# Reading a nanobody interface on TsaE

The surface covered by this nanobody combines a stretch of β-sheet with neighbouring helices and loops, where hydrophobic side chains lie among acidic ones. It belongs to TsaE, a tRNA threonylcarbamoyladenosine biosynthesis protein from Alphaproteobacteria. All structures and binding effects described here are computed, and none is measured.

Target sequence: MTTPPLTFSLPDAAATETLGARLGSVLKPGDIVLLHGDLGMGKTTLARGMIAALCGVTDAPSPTYTLVQSYDTESGDWLLHADLYRIEDEGELEELGLDDAFDDAICLIEWPDRLGRYLPSRRLDLHLVQDGAQRIAQIHPVGDWGGRLANV

Starting nanobody: QVQLVESGGGLVQAGGSLRLSCAASGNIPALAVMGWYRQTPGSQRELVATIKGLRFGGAGNTNYVDSVKGRFTISGDNAKNTVYLQMSSLKPEDTAVYYCNLRYRSGKTGEYYNYWGQGTQVTVSS

Numbering runs sequentially along each chain, with no antibody scheme. At the start, binder L31 in CDR1 rests against target W78, A101 and D104. In CDR2, K52 pairs with target D72 and leans on W78, R55 pairs with target D100, and F56 covers target V68 and L80. In CDR3, S106 hydrogen-bonds to target D104, and K108 pairs with target D103. Each trial mutates the running best, initially this design.

## Trial 1

Q: What does L31F + R55L + G107A do to the starting design?

A: It is expected to reduce affinity and is dropped. Leucine cannot keep the R55 salt bridge to target D100, and phenylalanine may fit differently against target W78. The variant has no reliable pose, so both explanations are inferences.

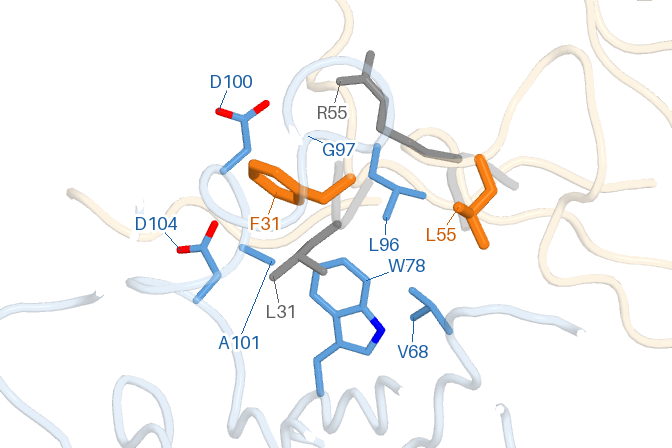
L31F and R55L near target W78, D100 and A101, with old side chains gray, new ones orange and target residues blue. Each close-up shows one of several predicted models, with close polar atoms joined by dashes; the text follows the consensus of the predictions, so the two can differ.

## Trial 2

Q: How does L31G + R105Y + S106N fare?

A: The predicted effect is negative, and the starting design stays. Glycine removes the side chain lying on target W78 and A101, while N106 may alter the hydrogen bond to target D104. Binder R105 has no steady contact to lose. The new contacts cannot be modelled with confidence.

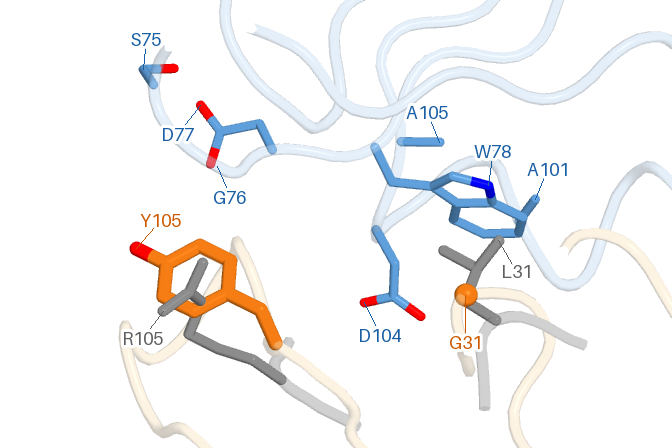
L31G and R105Y with target D77, W78, A101 and D104.

## Trial 3

Q: What follows from A32I + L54F + S106R?

A: The modelled interaction gets stronger, and all three mutations are carried forward. In CDR3, R106 replaces a hydrogen bond to target D104 with a salt bridge. In CDR2, F54 reaches target V68 and L80, where leucine had no steady partner. I32, like alanine, only grazes target W78. Binder V33 also settles on W78, and the G107 backbone bonds to target D104. Charge pairing and hydrophobic burial may both contribute.

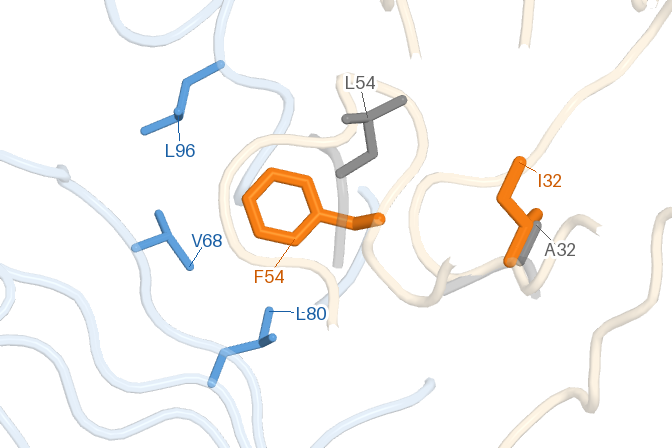
L54F and A32I with target V68, L80 and L96, the old binder laid onto the new pose.

## Trial 4

Q: Where does I32L + G53Y + F54I lead?

A: Predicted affinity is about unchanged, so the running best stays. Binder position 54 trades target V68 and L80 for W78, which L32 and Y53 merely brush. Binder F56 gains target A101, and K108 gains a backbone bond to target D103, but L31 loses target A105 and V33 loses target W78. The gains and losses plausibly cancel.

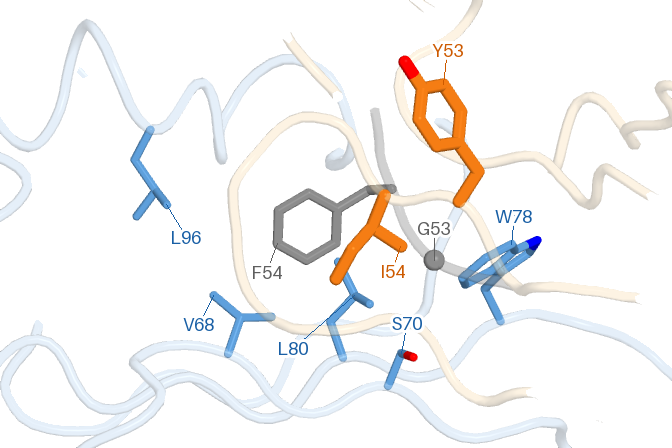
F54I and G53Y with target V68, S70, W78 and L80.

## Trial 5

Q: What happens with P29K + A59T + R105H?

A: The predicted effect is strongly negative, and nothing is kept. In the running best, binder R105 forms a salt bridge with target D77, which a shorter, mostly neutral histidine is unlikely to maintain. Removing binder P29 might also loosen CDR1. No dependable pose is available to check either idea.

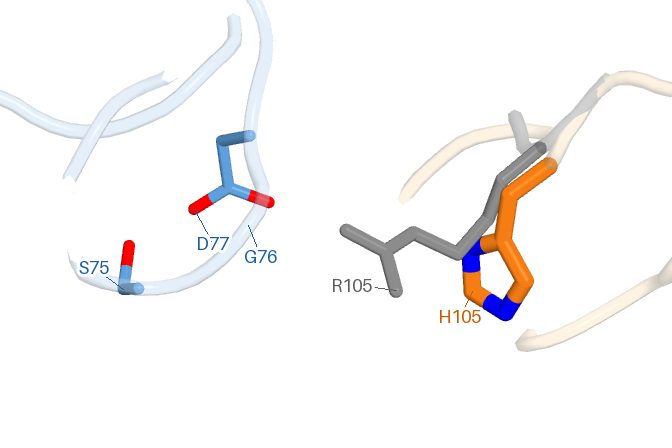
R105H beside target S75, G76 and D77, the variant laid onto the earlier design's pose.

## Trial 6

Q: How does the interface respond to L31N + G53I + G107L?

A: The modelled interaction gets much weaker, and the set is discarded. Binder L31 now nestles among target W78, L80, A101, D104 and A105, a largely nonpolar site that probably suits asparagine poorly. Replacing the glycines could also restrict CDR2 and CDR3. With the pose uncertain, these effects cannot be separated.

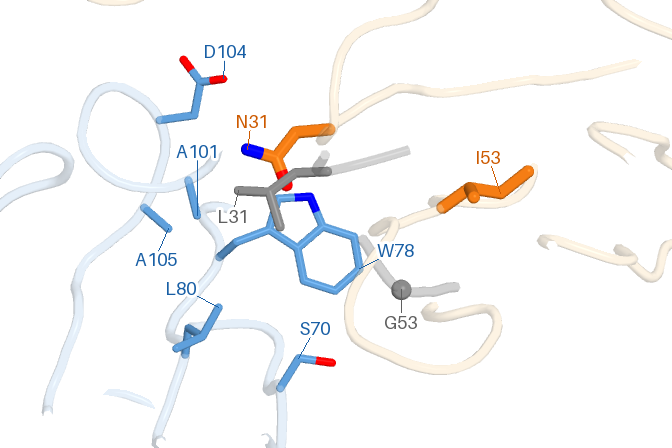
L31N and G53I with target S70, W78, L80 and A101.

## Trial 7

Q: What comes of I32V + V33T + G107L?

A: It is expected to enhance affinity greatly and becomes the running best. L107 keeps the backbone bond to target D104 and adds side-chain packing against target P29 and D104. V32 and T33 only skim target W78. Target D100 loses its salt bridge to binder R55 but gains one to R106, plus a bond to the A30 backbone. Binder L31 and F54 give up some packing.

The added CDR3 contacts may explain the gain, though no mutation is isolated. G107L also appears in trial 6, which suggests that its companions caused that loss.

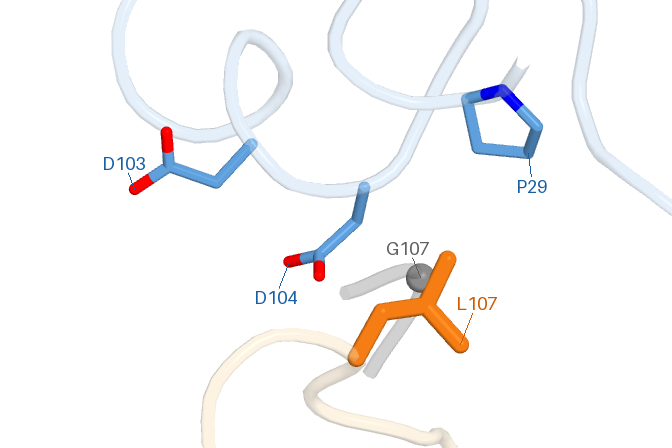
G107L with target P29, D103 and D104.

## Trial 8

Q: What is the effect of V32N + T33V + G53N?

A: The predicted effect is positive, and this variant takes over as the running best. N53 hydrogen-bonds to target S70 and lies against S70 and W78, which glycine hardly reached. The restored V33 regains target W78, while N32 has no steady partner. Binder G57 now bonds backbone to backbone with target V68 and S70, so the mutations may help CDR2 align with the target strand.

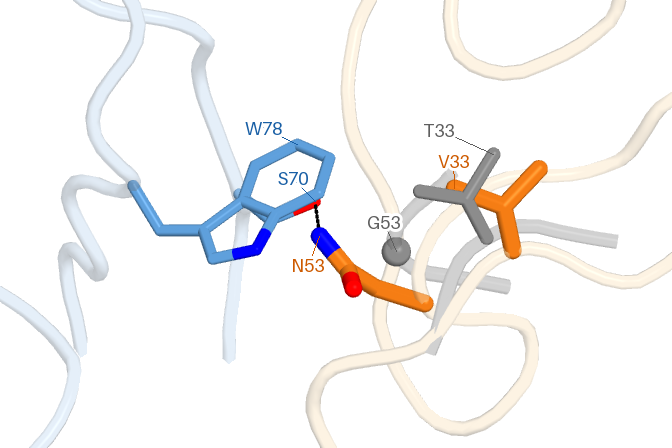
G53N and T33V with target S70 and W78.

## Trial 9

Q: How does V33I + R55W + G57Q compare?

A: A large reduction in affinity is expected, so it is set aside. Glycine permits backbone angles that glutamine disfavours, and binder G57 may need them to pair with target V68 and S70. Tryptophan also adds bulk near target E95 and L96. The variant cannot be placed reliably, leaving the cause open.

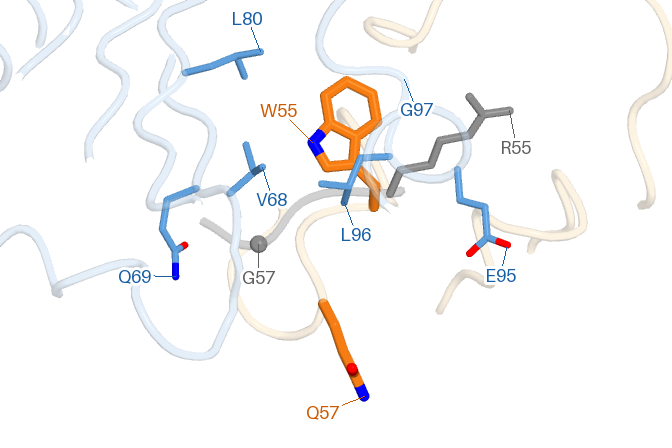
G57Q and R55W with target V68, Q69, E95 and L96, the variant laid onto the earlier design's pose.

## Trial 10

Q: What does N53A + F54M + K108R change?

A: The modelled interaction gets weaker, and the running best holds. A53 still touches target W78 but loses the hydrogen bond and packing with target S70. R108 preserves the salt bridge to target D103, and binder position 54 has no steady contact before or after. The loss at S70 is therefore the likeliest cause, although binder A30 also leaves target G97.

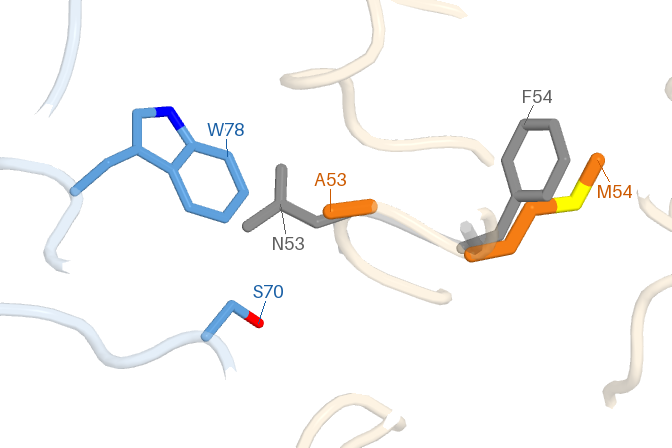
N53A and F54M with target S70 and W78.

## Trial 11

Q: What results from R55K + R106S + L107R?

A: The predicted effect is sharply negative, and the mutations are dropped. S106 loses arginine's salt bridges to target D100 and D104. R107 finds target D77 but gives up the packing on target P29 and the backbone bond to D104. The net charge of CDR3 is the same, so the placement of that charge appears to matter.

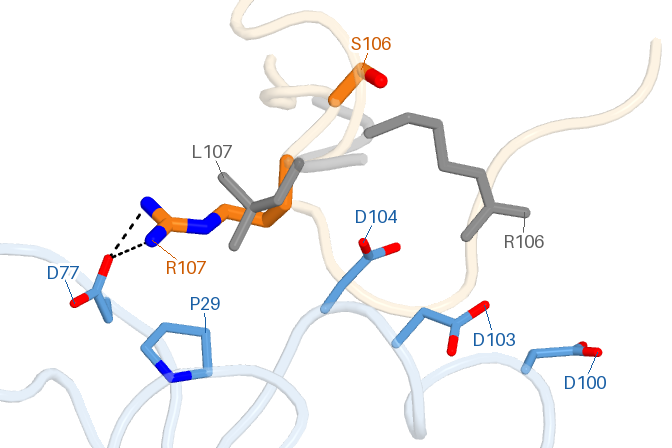
L107R and R106S with target P29, D77, D100 and D104.

## Trial 12

Q: How does L31I + F56Y + R106K turn out?

A: It is expected to reduce affinity substantially and is not kept. Each mutation is conservative, but each alters a well-connected residue. Isoleucine moves a branch point beside target W78, tyrosine brings a hydroxyl toward target V68, L80 and L96, and lysine may not span target D100 and D104 as arginine does. Without a trustworthy pose, any of these could be responsible.

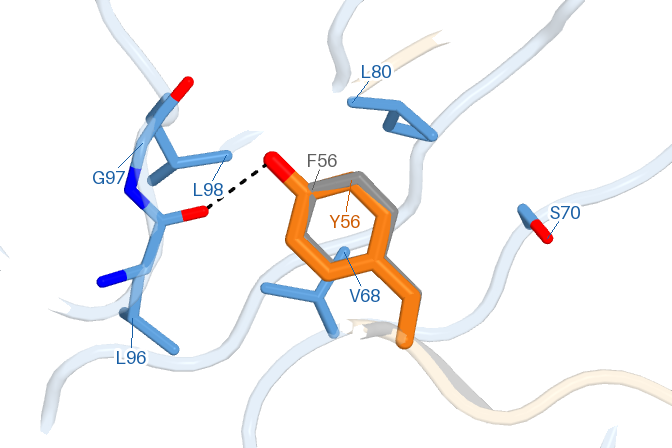
F56Y with target V68, S70, L80 and L96.

## Trial 13

Q: And R55T + F56W + K108E?

A: The modelled interaction becomes far weaker, leaving the running best in place. E108 puts a negative charge where lysine paired with target D103, probably turning attraction into repulsion. Tryptophan may also be too large for the site of binder F56. Both readings rest on the old contacts, since the new pose is uncertain.

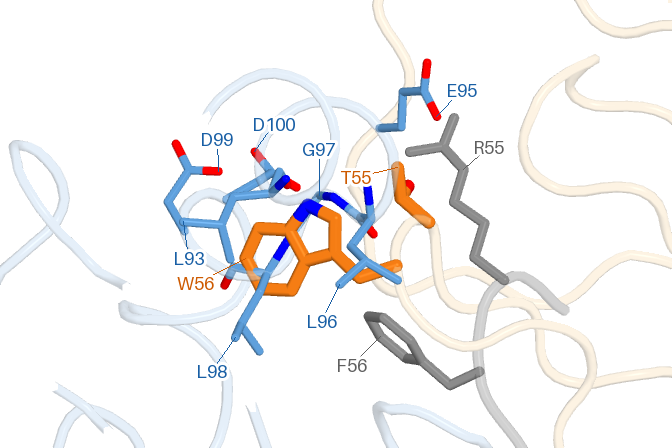
F56W and R55T with target E95, L96, G97 and D100, the variant laid onto the earlier design's pose.

## Trial 14

Q: What does P29K + R55H + R106P bring?

A: Predicted affinity falls steeply, and the set is rejected. P106 touches target W78 but cannot form salt bridges with D100 and D104. Its neighbour L107 loses target P29 and the backbone bond to D104, suggesting that proline reshapes CDR3. A new salt bridge from binder K29 to target D104 apparently does not compensate.

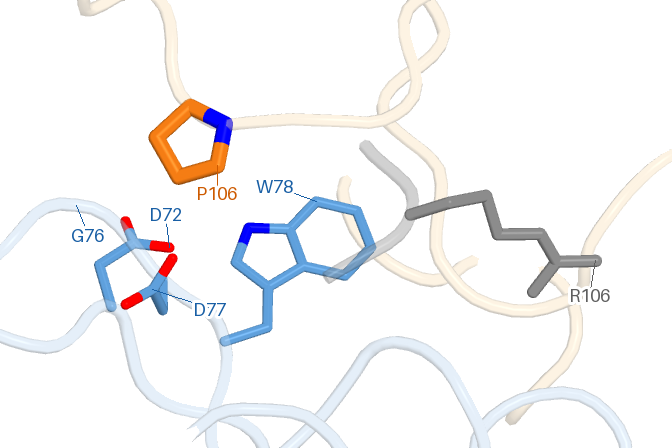
R106P with target D72, G76, D77 and W78, the old binder laid onto the new pose.

## Trial 15

Q: Which way does N53L + F56T + R105Y move the design?

A: The predicted effect is strongly negative, so the running best is retained. L53 loses the hydrogen bond to target S70. T56 contacts target L96 and bonds to its backbone, but no longer covers V68, S70 or L80. The pose shifts, and binder G57 loses its strand pairing. Despite new contacts elsewhere, CDR2 seems to need N53, F56 or both to stay aligned.

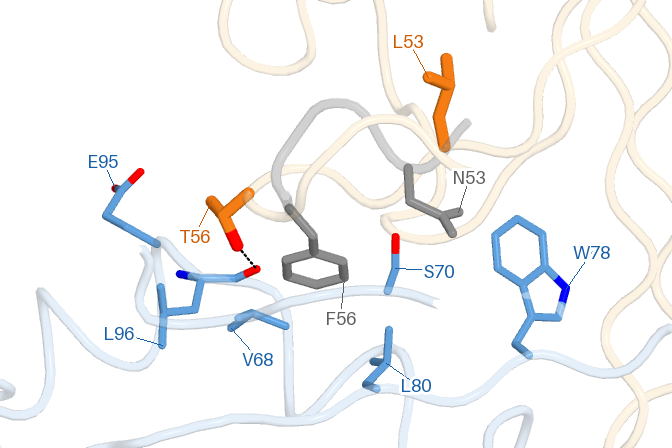
F56T and N53L with target V68, S70, L80 and L96.

## Trial 16

Q: What is the outcome of K52E + G57K + L107I?

A: The modelled interaction weakens greatly, and none of the mutations is kept. E52 loses the salt bridge to target D72, which it may repel, and the packing on W78. The pose shifts, and binder positions 57 and 58 lose their backbone bonds to the target strand. I107 lies on target D100, A101 and D104, no longer on P29. Disruption of CDR2 is a plausible cause.

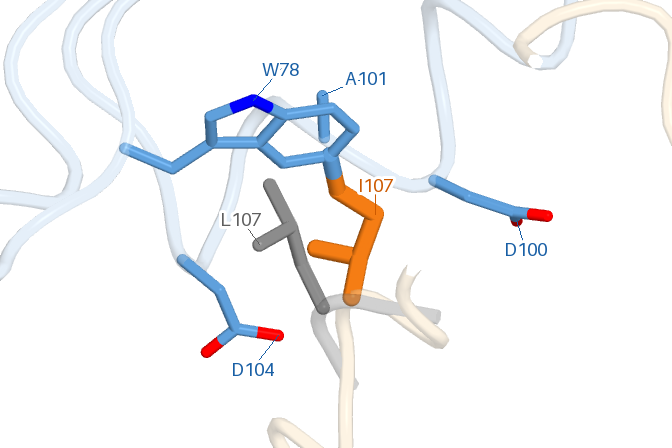
L107I with target W78, D100, A101 and D104, the old binder laid onto the new pose.

## The overall best

The best design comes from trial 8 and differs from the start by A32N + G53N + L54F + S106R + G107L. Its interface is modelled with confidence, and its predicted binding is much stronger than that of the starting design.

Final sequence: QVQLVESGGGLVQAGGSLRLSCAASGNIPALNVMGWYRQTPGSQRELVATIKNFRFGGAGNTNYVDSVKGRFTISGDNAKNTVYLQMSSLKPEDTAVYYCNLRYRRLKTGEYYNYWGQGTQVTVSS

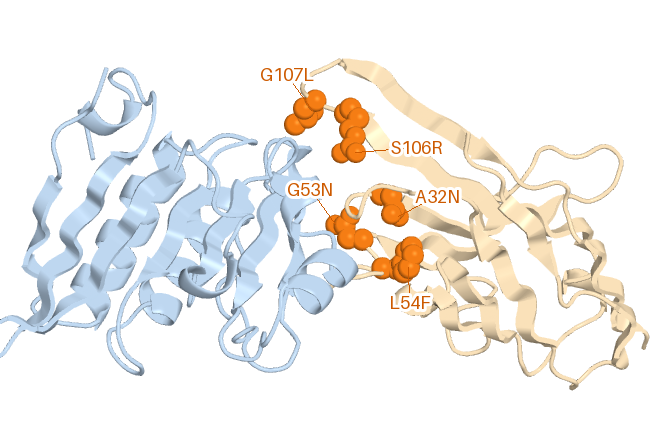
The whole final complex, with the target pale blue, the binder pale orange and side chains that differ from the start as orange spheres.

## What this target wants

The predictions favor a hydrophobic centre of well-matched shape: binder L31 and V33 on target W78, and binder F56 across target V68, L80 and L96. Along the target strand, they favor a small hydrogen-bonding side chain at binder position 53, facing target S70, and glycine at position 57 for backbone pairing.

Around that centre, they favor precisely placed positive charges: binder K52 for target D72, R106 for target D100 and D104, and K108 for target D103. Between the CDR3 charges, binder L107 supplies a nonpolar partner for target P29. Binder positions 32 and 54 make no steady contact in the final model.

The predictions argue against acidic residues at binder positions 52 and 108, replacing R106 or G57, and changing the size or polarity of L31 or F56. Because the mutations are always tested in groups, each of these preferences remains an inference.